Mutating an antibody Fv against a YHS domain-containing protein

One helical leucine stood out on the target, a YHS domain-containing protein from Actinomycetes, because aromatic side chains from both chains of the starting antibody converged on it. The rest of the site combined nonpolar helical surfaces with a cluster of arginines.

Target sequence: MAAPEFDGKCAFALSLGPASKAPAGKPEHALEIDGKTYYFSGAVPKFLFRLIPGSRERADRRWTAG

Starting Fv: VH: QVQLVQSGAEVKKPGSSVKVSCKASGGTFGISPISWVRQAPGQGLEWMGWIFPSFGMTNYAQKFQGRVIITADESSNTAYMELNSLKSEDTAVYYCAKDRYLEYLIKRRRGEKVEEIWGQGTMVTVSS VL: DIVLTQTPLSLPVSLGDQASISCRSSQSLDDGDGYTYLHWYLQKPGQSPKLLIYKASNRASGVPDRFSGSGSGTDFTLKISRVEAEDLGVYFCSQNEFFYTTTFGAGTKLELK

Backbone model:
């Protein structure tokens, strides 16, 4: 797998809050989309990330902001 | 039927802490976030924070950062809000709330109107 | 934080009147995804708040069609076509950027003249 987005922080947590509060994701909970790899802190955050519309866009926005 | 039942009223001294419970029954506990909102007598609503019970992620309002701790226990379907270093200004009714949006997404129920459930409120009085 | 400003703070009415309440946001509440994060609540005396309108214009479960919401961007309106006694109480607008943070307006008290 490629190196994870967001320095390996949980992508779902990043979609909901500031990057400074996002916990580390785990390689065993990974998702690949469009050649990018995302980590999650667990199976439920990974499931919710896929379920909730716009999660990736929100995570990108919050990561870019800081 | 989904209900949120909160612990009873409390009287506290300044400088102490309070921990209010919010027990969910009749529905899925860990899917949706649980929010905490307070209301001082005669005042408006003030959001304190939320928790996703299934994985413990929280977010707190800046005003309460450092004083509030929100936790959840999935085995008992109960969320808790602890507020530390109490002041007289913390006298308020404290509510928990959750919506059923994520539950409806999982069940793929299109056209369902959104429902939000609030607890009955817990009066916390802080006085000397 | 996003600040929500409600007007008026007090709205005296007679039963059967049309009522209109405004909520203005310090920032646009339209997400780039077409999602509007503005909601309306009613709190009757001695009760918990109850969701009336979500995403600016959608009535929550059990809310009569005399309630309608409109607006986008920064300006939002709640209307009651014919006020009934059960509609009296305090109305709050709120915003939540898709579970991120939540703020409330100061409230509008709908009361009899």
């Amino acid at each position: 797998m490629a190196a994870p987005e967001f320095d390996g922080k949980c992508a779902f947590a990043l979609s909901l809050g500031p990057a400074s509060k996002a916990p580390a994701g785990k390689p065993e909970h990974a998702l690949e989309i469009d050649g990018k790899t995302y980590y999650f802190s667990g199976a439920v955050p990974k499931f919710l990330f896929r379920l909730i519309p716009g999660s990736r866009e929100r995570a990108d926005r919050r990561w870019t902001a800081g | 039927q989904v209900q949120l039942v909160q612990s009873g009223a409390e009287v506290k001294k300044p400088g102490s802490s309070v921990k209010v419970s919010c027990k969910a029954s009749g529905g899925t506990f860990g899917i949706s976030p649980i929010s905490w909102v307070r209301q001082a007598p005669g005042q408006g609503l003030e959001w304190m924070g939320w928790i996703f019970p299934s994985f413990g992620m929280t977010n707190y309002a800046q005003k309460f950062q450092g004083r509030v701790i929100i936790t959840a226990d999935e085995s008992s379907n109960t969320a808790y809000m602890e507020l530390n270093s109490l002041k007289s200004e913390d006298t308020a009714v404290y509510y928990c709330a959750k919506d059923r949006y994520l539950e409806y997404l999982i069940k793929r129920r299109r056209g369902e109107k959104v429902e939000e459930i609030w607890g009955q409120g817990t009066m916390v009085t802080v006085s000397s | 934080d996003i600040v929500l400003t409600q007007t008026p703070l007090s709205l005296p009415v007679s039963l059967g009147d049309q009522a209109s309440i405004s909520c203005r946001s310090s920032q646009s509440l339209d997400d780039g995804d077409g999602y509007t994060y503005l909601h309306w609540y009613l709190q009757k005396p001695g009760q918990s708040p109850k969701l009336l309108i979500y995403k600016a214009s959608n009535r929550a479960s059990g809310v009569p069609d005399r309630f309608s919401g409109s607006g986008s961007g920064t300006d939002f309106t709640l209307k009651i076509s014919r006020v009934e006694a059960e509609d009296l109480g305090v109305y709050f607008c709120s915003q939540n950027e898709f579970f991120y943070t939540t703020t409330f307006g100061a409230g509008t008290k709908l009361e009899l003249k």

That leucine was target L16. Antibody residues are labelled heavy or light and numbered sequentially along each chain. Every structure and binding outcome here was predicted by computer, and none was measured. Each step mutated the template, meaning the best design up to that point.

1. Heavy F55W enlarged a CDR-H2 phenylalanine that lay against target F12, V44, P45 and L48. Computed binding went up, and the mutant became the template. The tryptophan gave up target L48 but added A13, L16 and a hydrogen bond to S41. Its indole probably suited the spot by offering both a nonpolar face and a hydrogen bond donor.

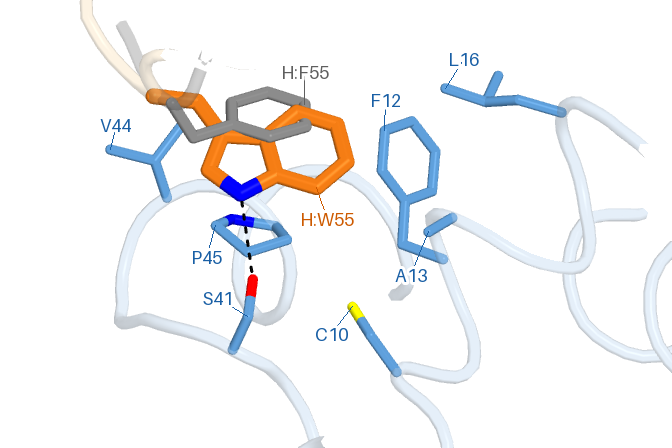
Heavy F55W is shown with the old side chain in gray, the new one in orange and target residues, including F12, A13, L16 and S41, in blue. Dashes in these pictures mark polar contacts in a single prediction; the text goes by what most predictions agree on, which may be fewer bonds.

2. Heavy W55V put a small branched side chain where the indole had covered target F12, A13, L16, V44 and P45. Predicted binding was about the same, and the template kept tryptophan. Valine still touched target F12, A13 and P45, with a backbone hydrogen bond to S41, while heavy S54 picked up target V44. Size apparently mattered less than nonpolar packing combined with the target A13 and S41 contacts that phenylalanine had lacked.

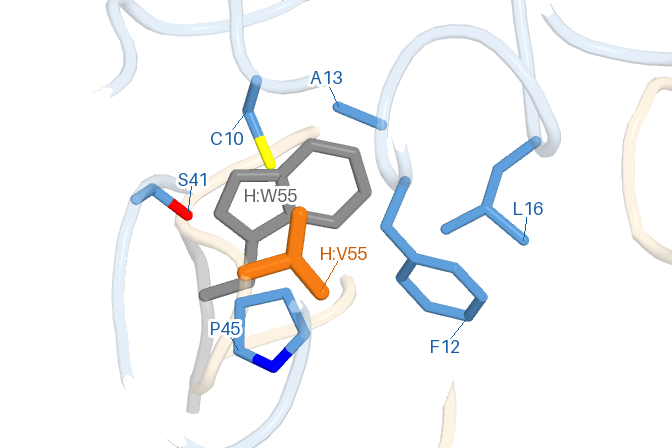
Heavy W55V appears beside target F12, A13, S41 and P45, with the old binder overlaid on the new pose.

3. Light F98W enlarged a CDR-L3 ring that rested on target I52 and R58. The mutation was predicted to impair binding and was dropped. Tryptophan kept those contacts and reached target P53, but light D31 lost its salt bridge to target R58. The extra bulk may have disturbed the neighboring charge pairing.

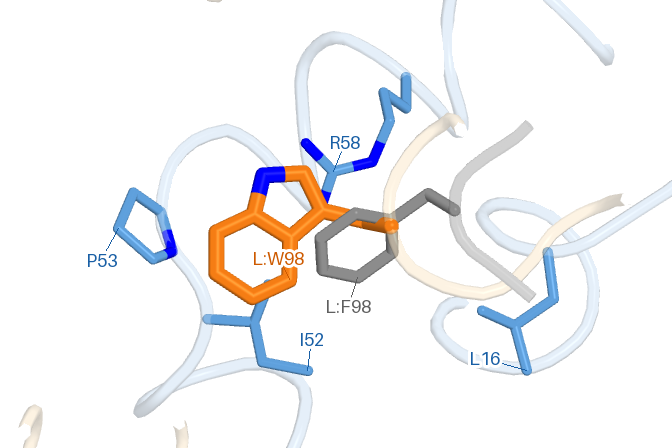
Light F98W is drawn with target L16, I52, P53 and R58.

4. Light E97D and light F98I together shortened the acid paired with target R62 and replaced the ring on target I52 and R58. The predicted loss was large, so neither was kept. The aspartate only grazed target R62, the isoleucine found no stable partner, and the Fv shifted, taking heavy W50 and W55 off target L16. Reduced reach was a plausible cause, though neither mutation was tested alone.

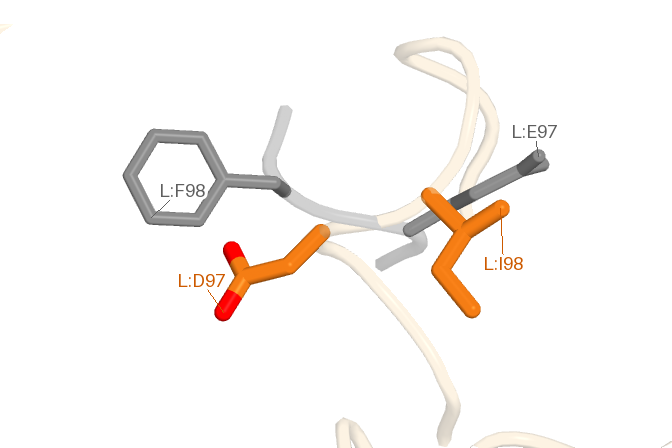
Light E97D and F98I are shown with the old binder overlaid on the new pose and no target residue near enough to draw.

5. Heavy R108L removed a charge from a CDR-H3 position that had no consistent contact with the target. This variant was predicted to bind more weakly and was set aside. Leucine made no lasting contact either. A salt bridge between light D33 and target R58 disappeared, but nothing at the mutated position explained the result.

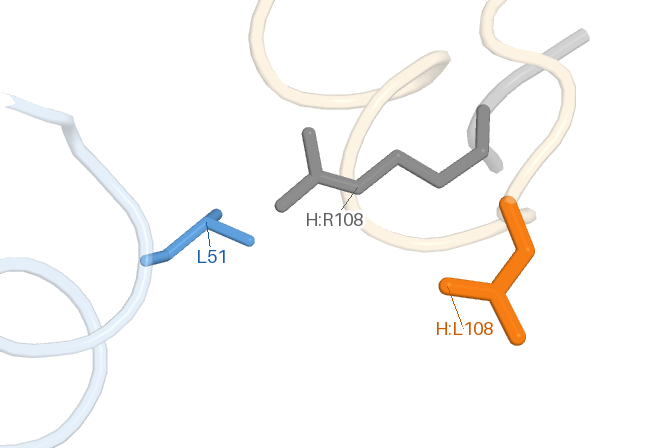
Heavy R108L is shown near target L51.

6. Light D31I replaced a CDR-L1 aspartate that leaned on target R58 and formed salt bridges with R58 and R61. The change was computed to be favorable and entered the template. Isoleucine lay along target R58 and made a backbone hydrogen bond to R61. Elsewhere, light D33 settled against target R58, and heavy N59 gained a hydrogen bond to target K21. Arginine has a hydrocarbon stem as well as a charged tip, so nonpolar packing may have helped offset the lost salt bridges.

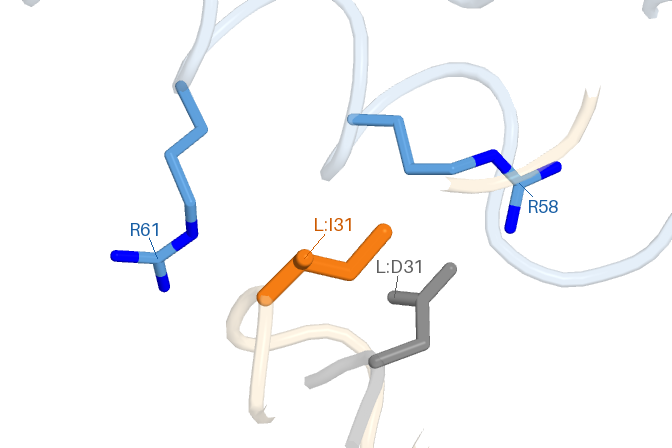
Light D31I appears with target R58 and R61.

7. Light E97Q and light F98D moved a negative charge one place along CDR-L3. The glutamate had made a backbone hydrogen bond to target R62, and the phenylalanine had touched target L16, I52 and R58. Computed binding went down, and the template stood. Glutamine preserved the backbone bond, while aspartate met target P18 and formed a salt bridge with K21. The pose shifted and heavy F52 and W55 left target L16, which may have cost more than the new bridge supplied.

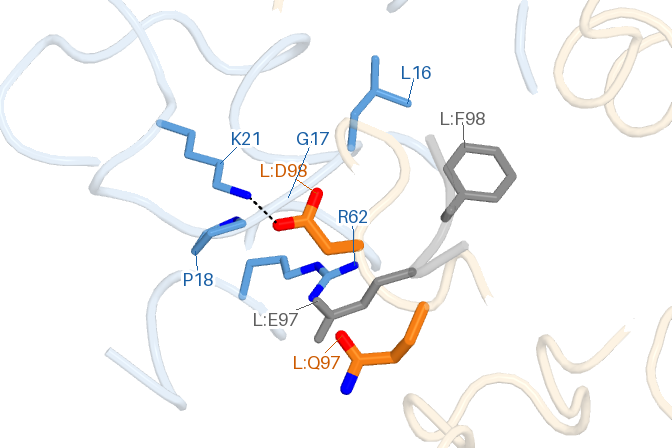
Light E97Q and F98D are drawn with target L16, P18, K21 and R62, the old binder overlaid on the new pose.

8. Light E97Q alone neutralized the residue holding that backbone hydrogen bond to target R62. Predicted binding hardly moved, and glutamate stayed. The bond survived, as a main-chain interaction often does. The charge therefore seemed dispensable in this template, which pointed to light F98D in step 7.

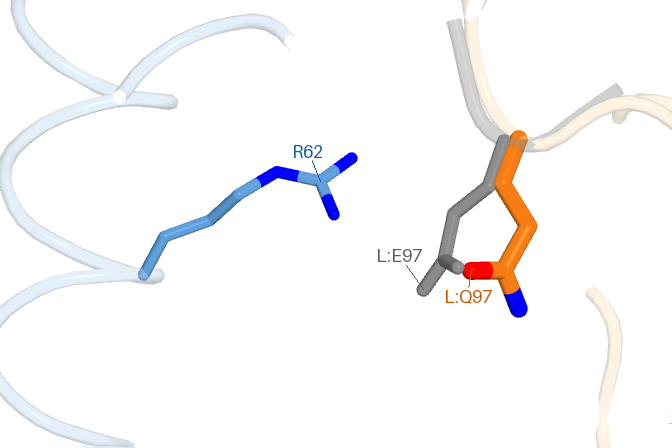
Light E97Q is shown beside target R62.

9. Light F98D alone took the ring away from target L16, I52 and R58. It gave a predicted loss and was not adopted. Again the aspartate reached target P18 and K21 in a shifted pose. Heavy F52 came off target F12 and L16, and heavy N59 lost its hydrogen bond to target K21. The new salt bridge apparently came at the expense of heavy chain contacts.

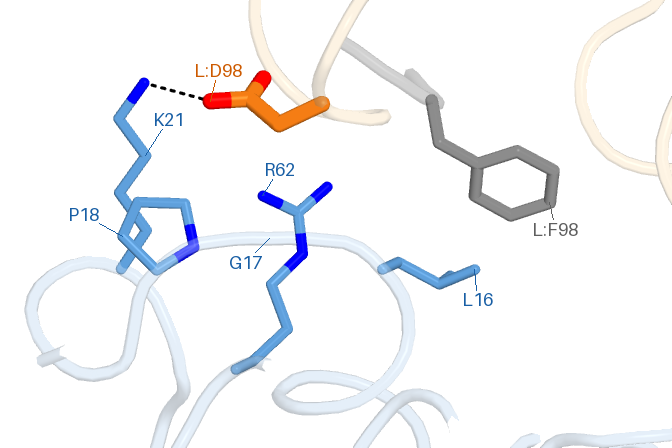
Light F98D appears with target L16, P18 and K21, the old binder overlaid on the new pose.

10. Heavy L105I changed the branching of a CDR-H3 leucine seated on target L51 and I52. It was computed to be unfavorable, so leucine remained. Isoleucine held only target L51, and light D33 no longer packed against target R58. With size and polarity so similar, shape was the likely issue.

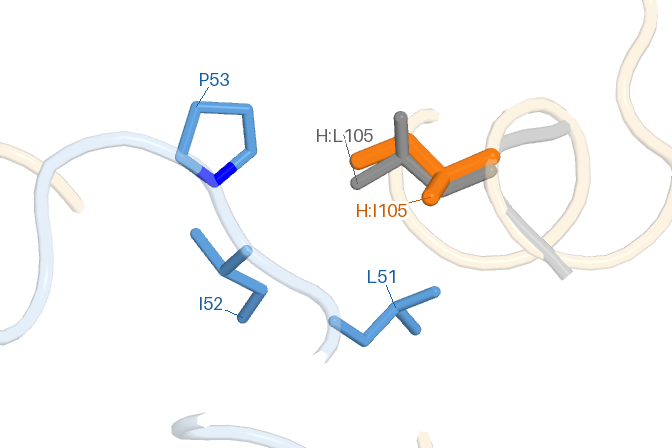
Heavy L105I is drawn with target L51, I52 and P53.

11. Light D33N and light F98Q put amides in place of an acid paired with target R58 and the ring on target L16, I52 and R58. The pair was predicted to impair binding and was discarded. Asparagine merely brushed target E57, glutamine retained only target R58, and light I31 slipped off that arginine. The missing salt bridge or the reduced packing could have been responsible.

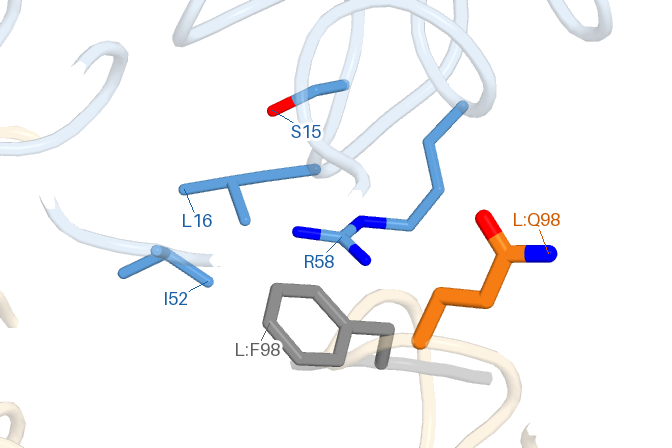
Light F98Q, one of the paired mutations, is shown with target S15, L16, I52 and R58.

12. Heavy Y101P replaced a CDR-H3 tyrosine that only skimmed target P53. Computed binding fell, and the template was unchanged. Proline did not engage the target, while heavy L105 lost target L51 and heavy I106 lost target F47. Its constrained backbone probably altered how the loop presented those side chains.

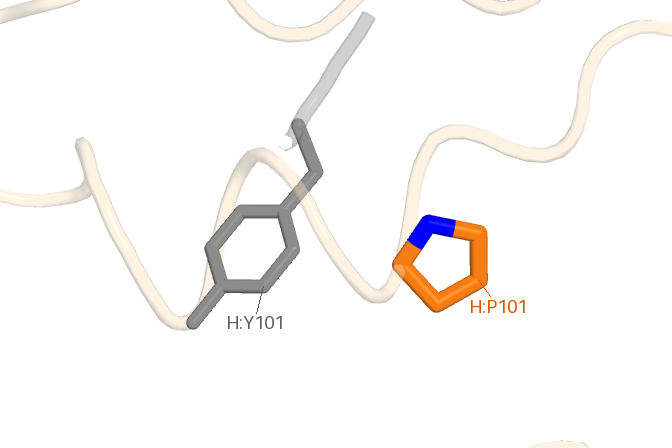
Heavy Y101P is shown with the old binder overlaid on the new pose and no target residue within drawing range.

13. Heavy W55K introduced a positive charge where tryptophan covered target F12, A13, L16, V44 and P45 and bonded to S41. The mutant was predicted to bind far more weakly and was rejected. It could not be placed reliably on the target, so its contacts were uncertain. The cost of burying a charge on this largely nonpolar patch was a likely explanation.

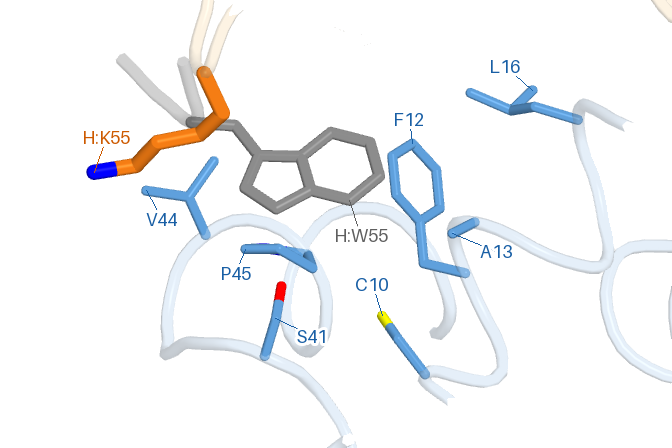
Heavy W55K appears with target F12, A13, L16, S41, V44 and P45.

14. Light F98Q by itself exchanged the ring on target L16, I52 and R58 for a neutral amide. The prediction was essentially level, and phenylalanine stayed in the template. Glutamine touched only target R58, suggesting that the ring's other contacts were expendable. That implicated light D33N in step 11, at least alongside this glutamine.

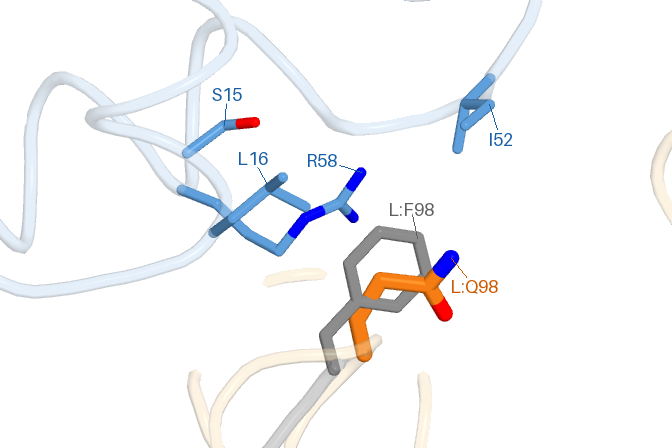
Light F98Q is drawn beside target S15, L16, I52 and R58.

15. Light F99G stripped away a CDR-L3 side chain resting on target L16. A predicted loss followed, and the mutation was left behind. Glycine had no persistent contact, and light E97 lost its backbone hydrogen bond to target R62. Less cover for the leucine and a more flexible loop may both have contributed.

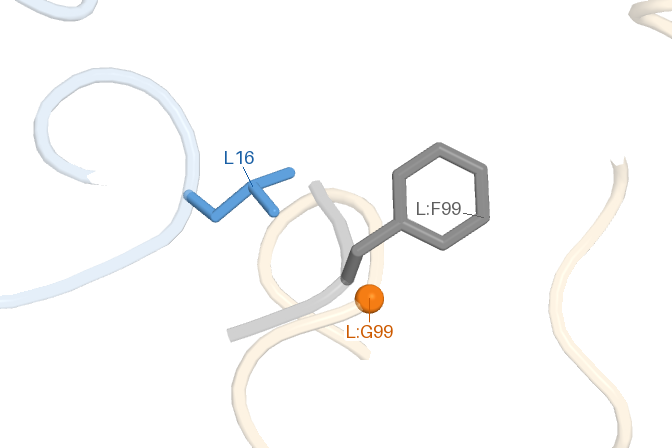
Light F99G is shown with target L16.

16. Heavy N59A and light F98D replaced an asparagine hydrogen-bonded to target K21 and the ring on target L16, I52 and R58. Together they were predicted to improve binding, and both joined the template. Alanine made no regular contact, and aspartate sat on target P18 without the K21 salt bridge. Light F99 gained a backbone-to-backbone hydrogen bond with target L16, and light Y100 bonded to the backbone of target A13. Since light F98D alone had been computed to be unfavorable, the smaller heavy residue may have let the light loop settle differently. Heavy N59A was never tested on its own.

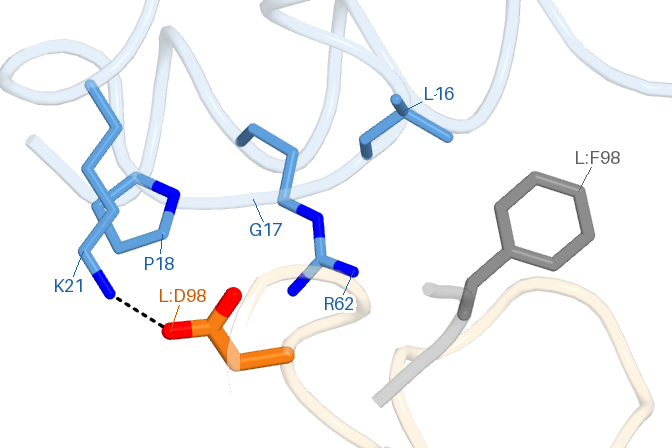
Light F98D, one of the paired mutations, appears with target L16, G17, P18 and K21, the old binder overlaid on the new pose.

17. Light G32W added a large ring at a CDR-L1 glycine that made a backbone hydrogen bond to target R61. Computed binding held about steady, so glycine was retained. Tryptophan spread over target R58, R61 and R62, but light I31 lost its packing there and light E97 lost the salt bridge it made with target R62 in this template. The new contacts seemed mostly to replace old ones.

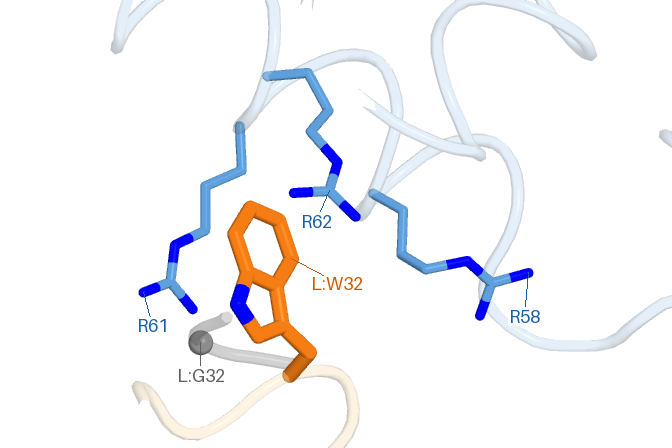
Light G32W is drawn with target R58, R61 and R62.

18. Heavy W55D substituted a short acid for the indole spanning target F12, A13, L16, S41, V44 and P45. Computed binding dropped sharply, and tryptophan stayed. Aspartate reached only target V44. Taken with the lysine result, this suggested that the patch tolerated neither sign of charge.

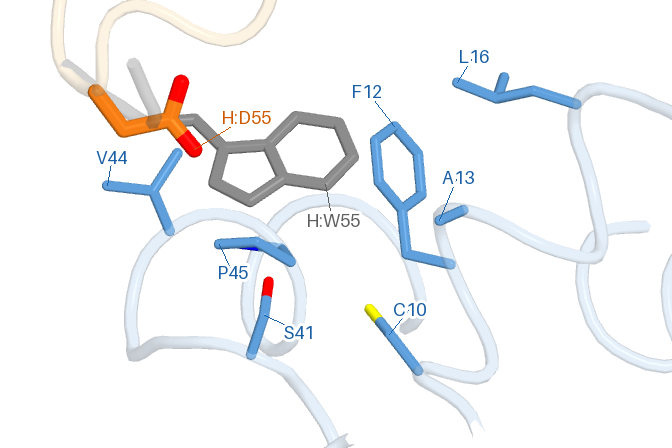
Heavy W55D is shown with target F12, A13, L16, S41, V44 and P45.

The best design came from step 16 and carried heavy F55W and N59A with light D31I and F98D. It was predicted to bind far more tightly than the starting Fv, and its interface was modelled with confidence.

Final Fv: VH: QVQLVQSGAEVKKPGSSVKVSCKASGGTFGISPISWVRQAPGQGLEWMGWIFPSWGMTAYAQKFQGRVIITADESSNTAYMELNSLKSEDTAVYYCAKDRYLEYLIKRRRGEKVEEIWGQGTMVTVSS VL: DIVLTQTPLSLPVSLGDQASISCRSSQSLDIGDGYTYLHWYLQKPGQSPKLLIYKASNRASGVPDRFSGSGSGTDFTLKISRVEAEDLGVYFCSQNEDFYTTTFGAGTKLELK

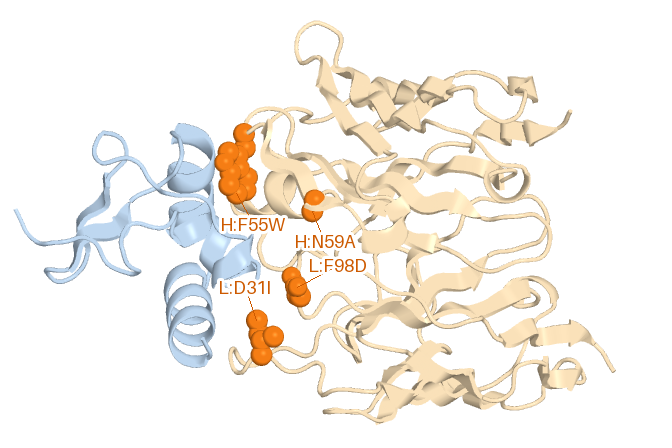
The final complex is shown with the target in pale blue, the binder in pale orange and the side chains that differ from the start as orange spheres.

On the target's nonpolar surfaces, the predictions favored well-fitted hydrophobic side chains. Heavy 55 did best with an uncharged residue that covered target F12, A13 and P45 and allowed a hydrogen bond to S41, which tryptophan and valine did comparably. Leucine at heavy 105 suited target L51 and I52, and phenylalanine at light 99 suited target L16.

Around the target's arginines, they favored a mix of packing and charge, with isoleucine at light 31, aspartate at light 33, and glutamate or glutamine at light 97. Light 98 depended on context: phenylalanine and glutamine fared alike, while aspartate gave a predicted gain only alongside alanine at heavy 59.

The predictions argued against charge at heavy 55, proline at heavy 101, isoleucine at heavy 105 and leucine at heavy 108. In the light chain, they disfavored tryptophan at 98, glycine at 99, and shortening 97 and 98 together.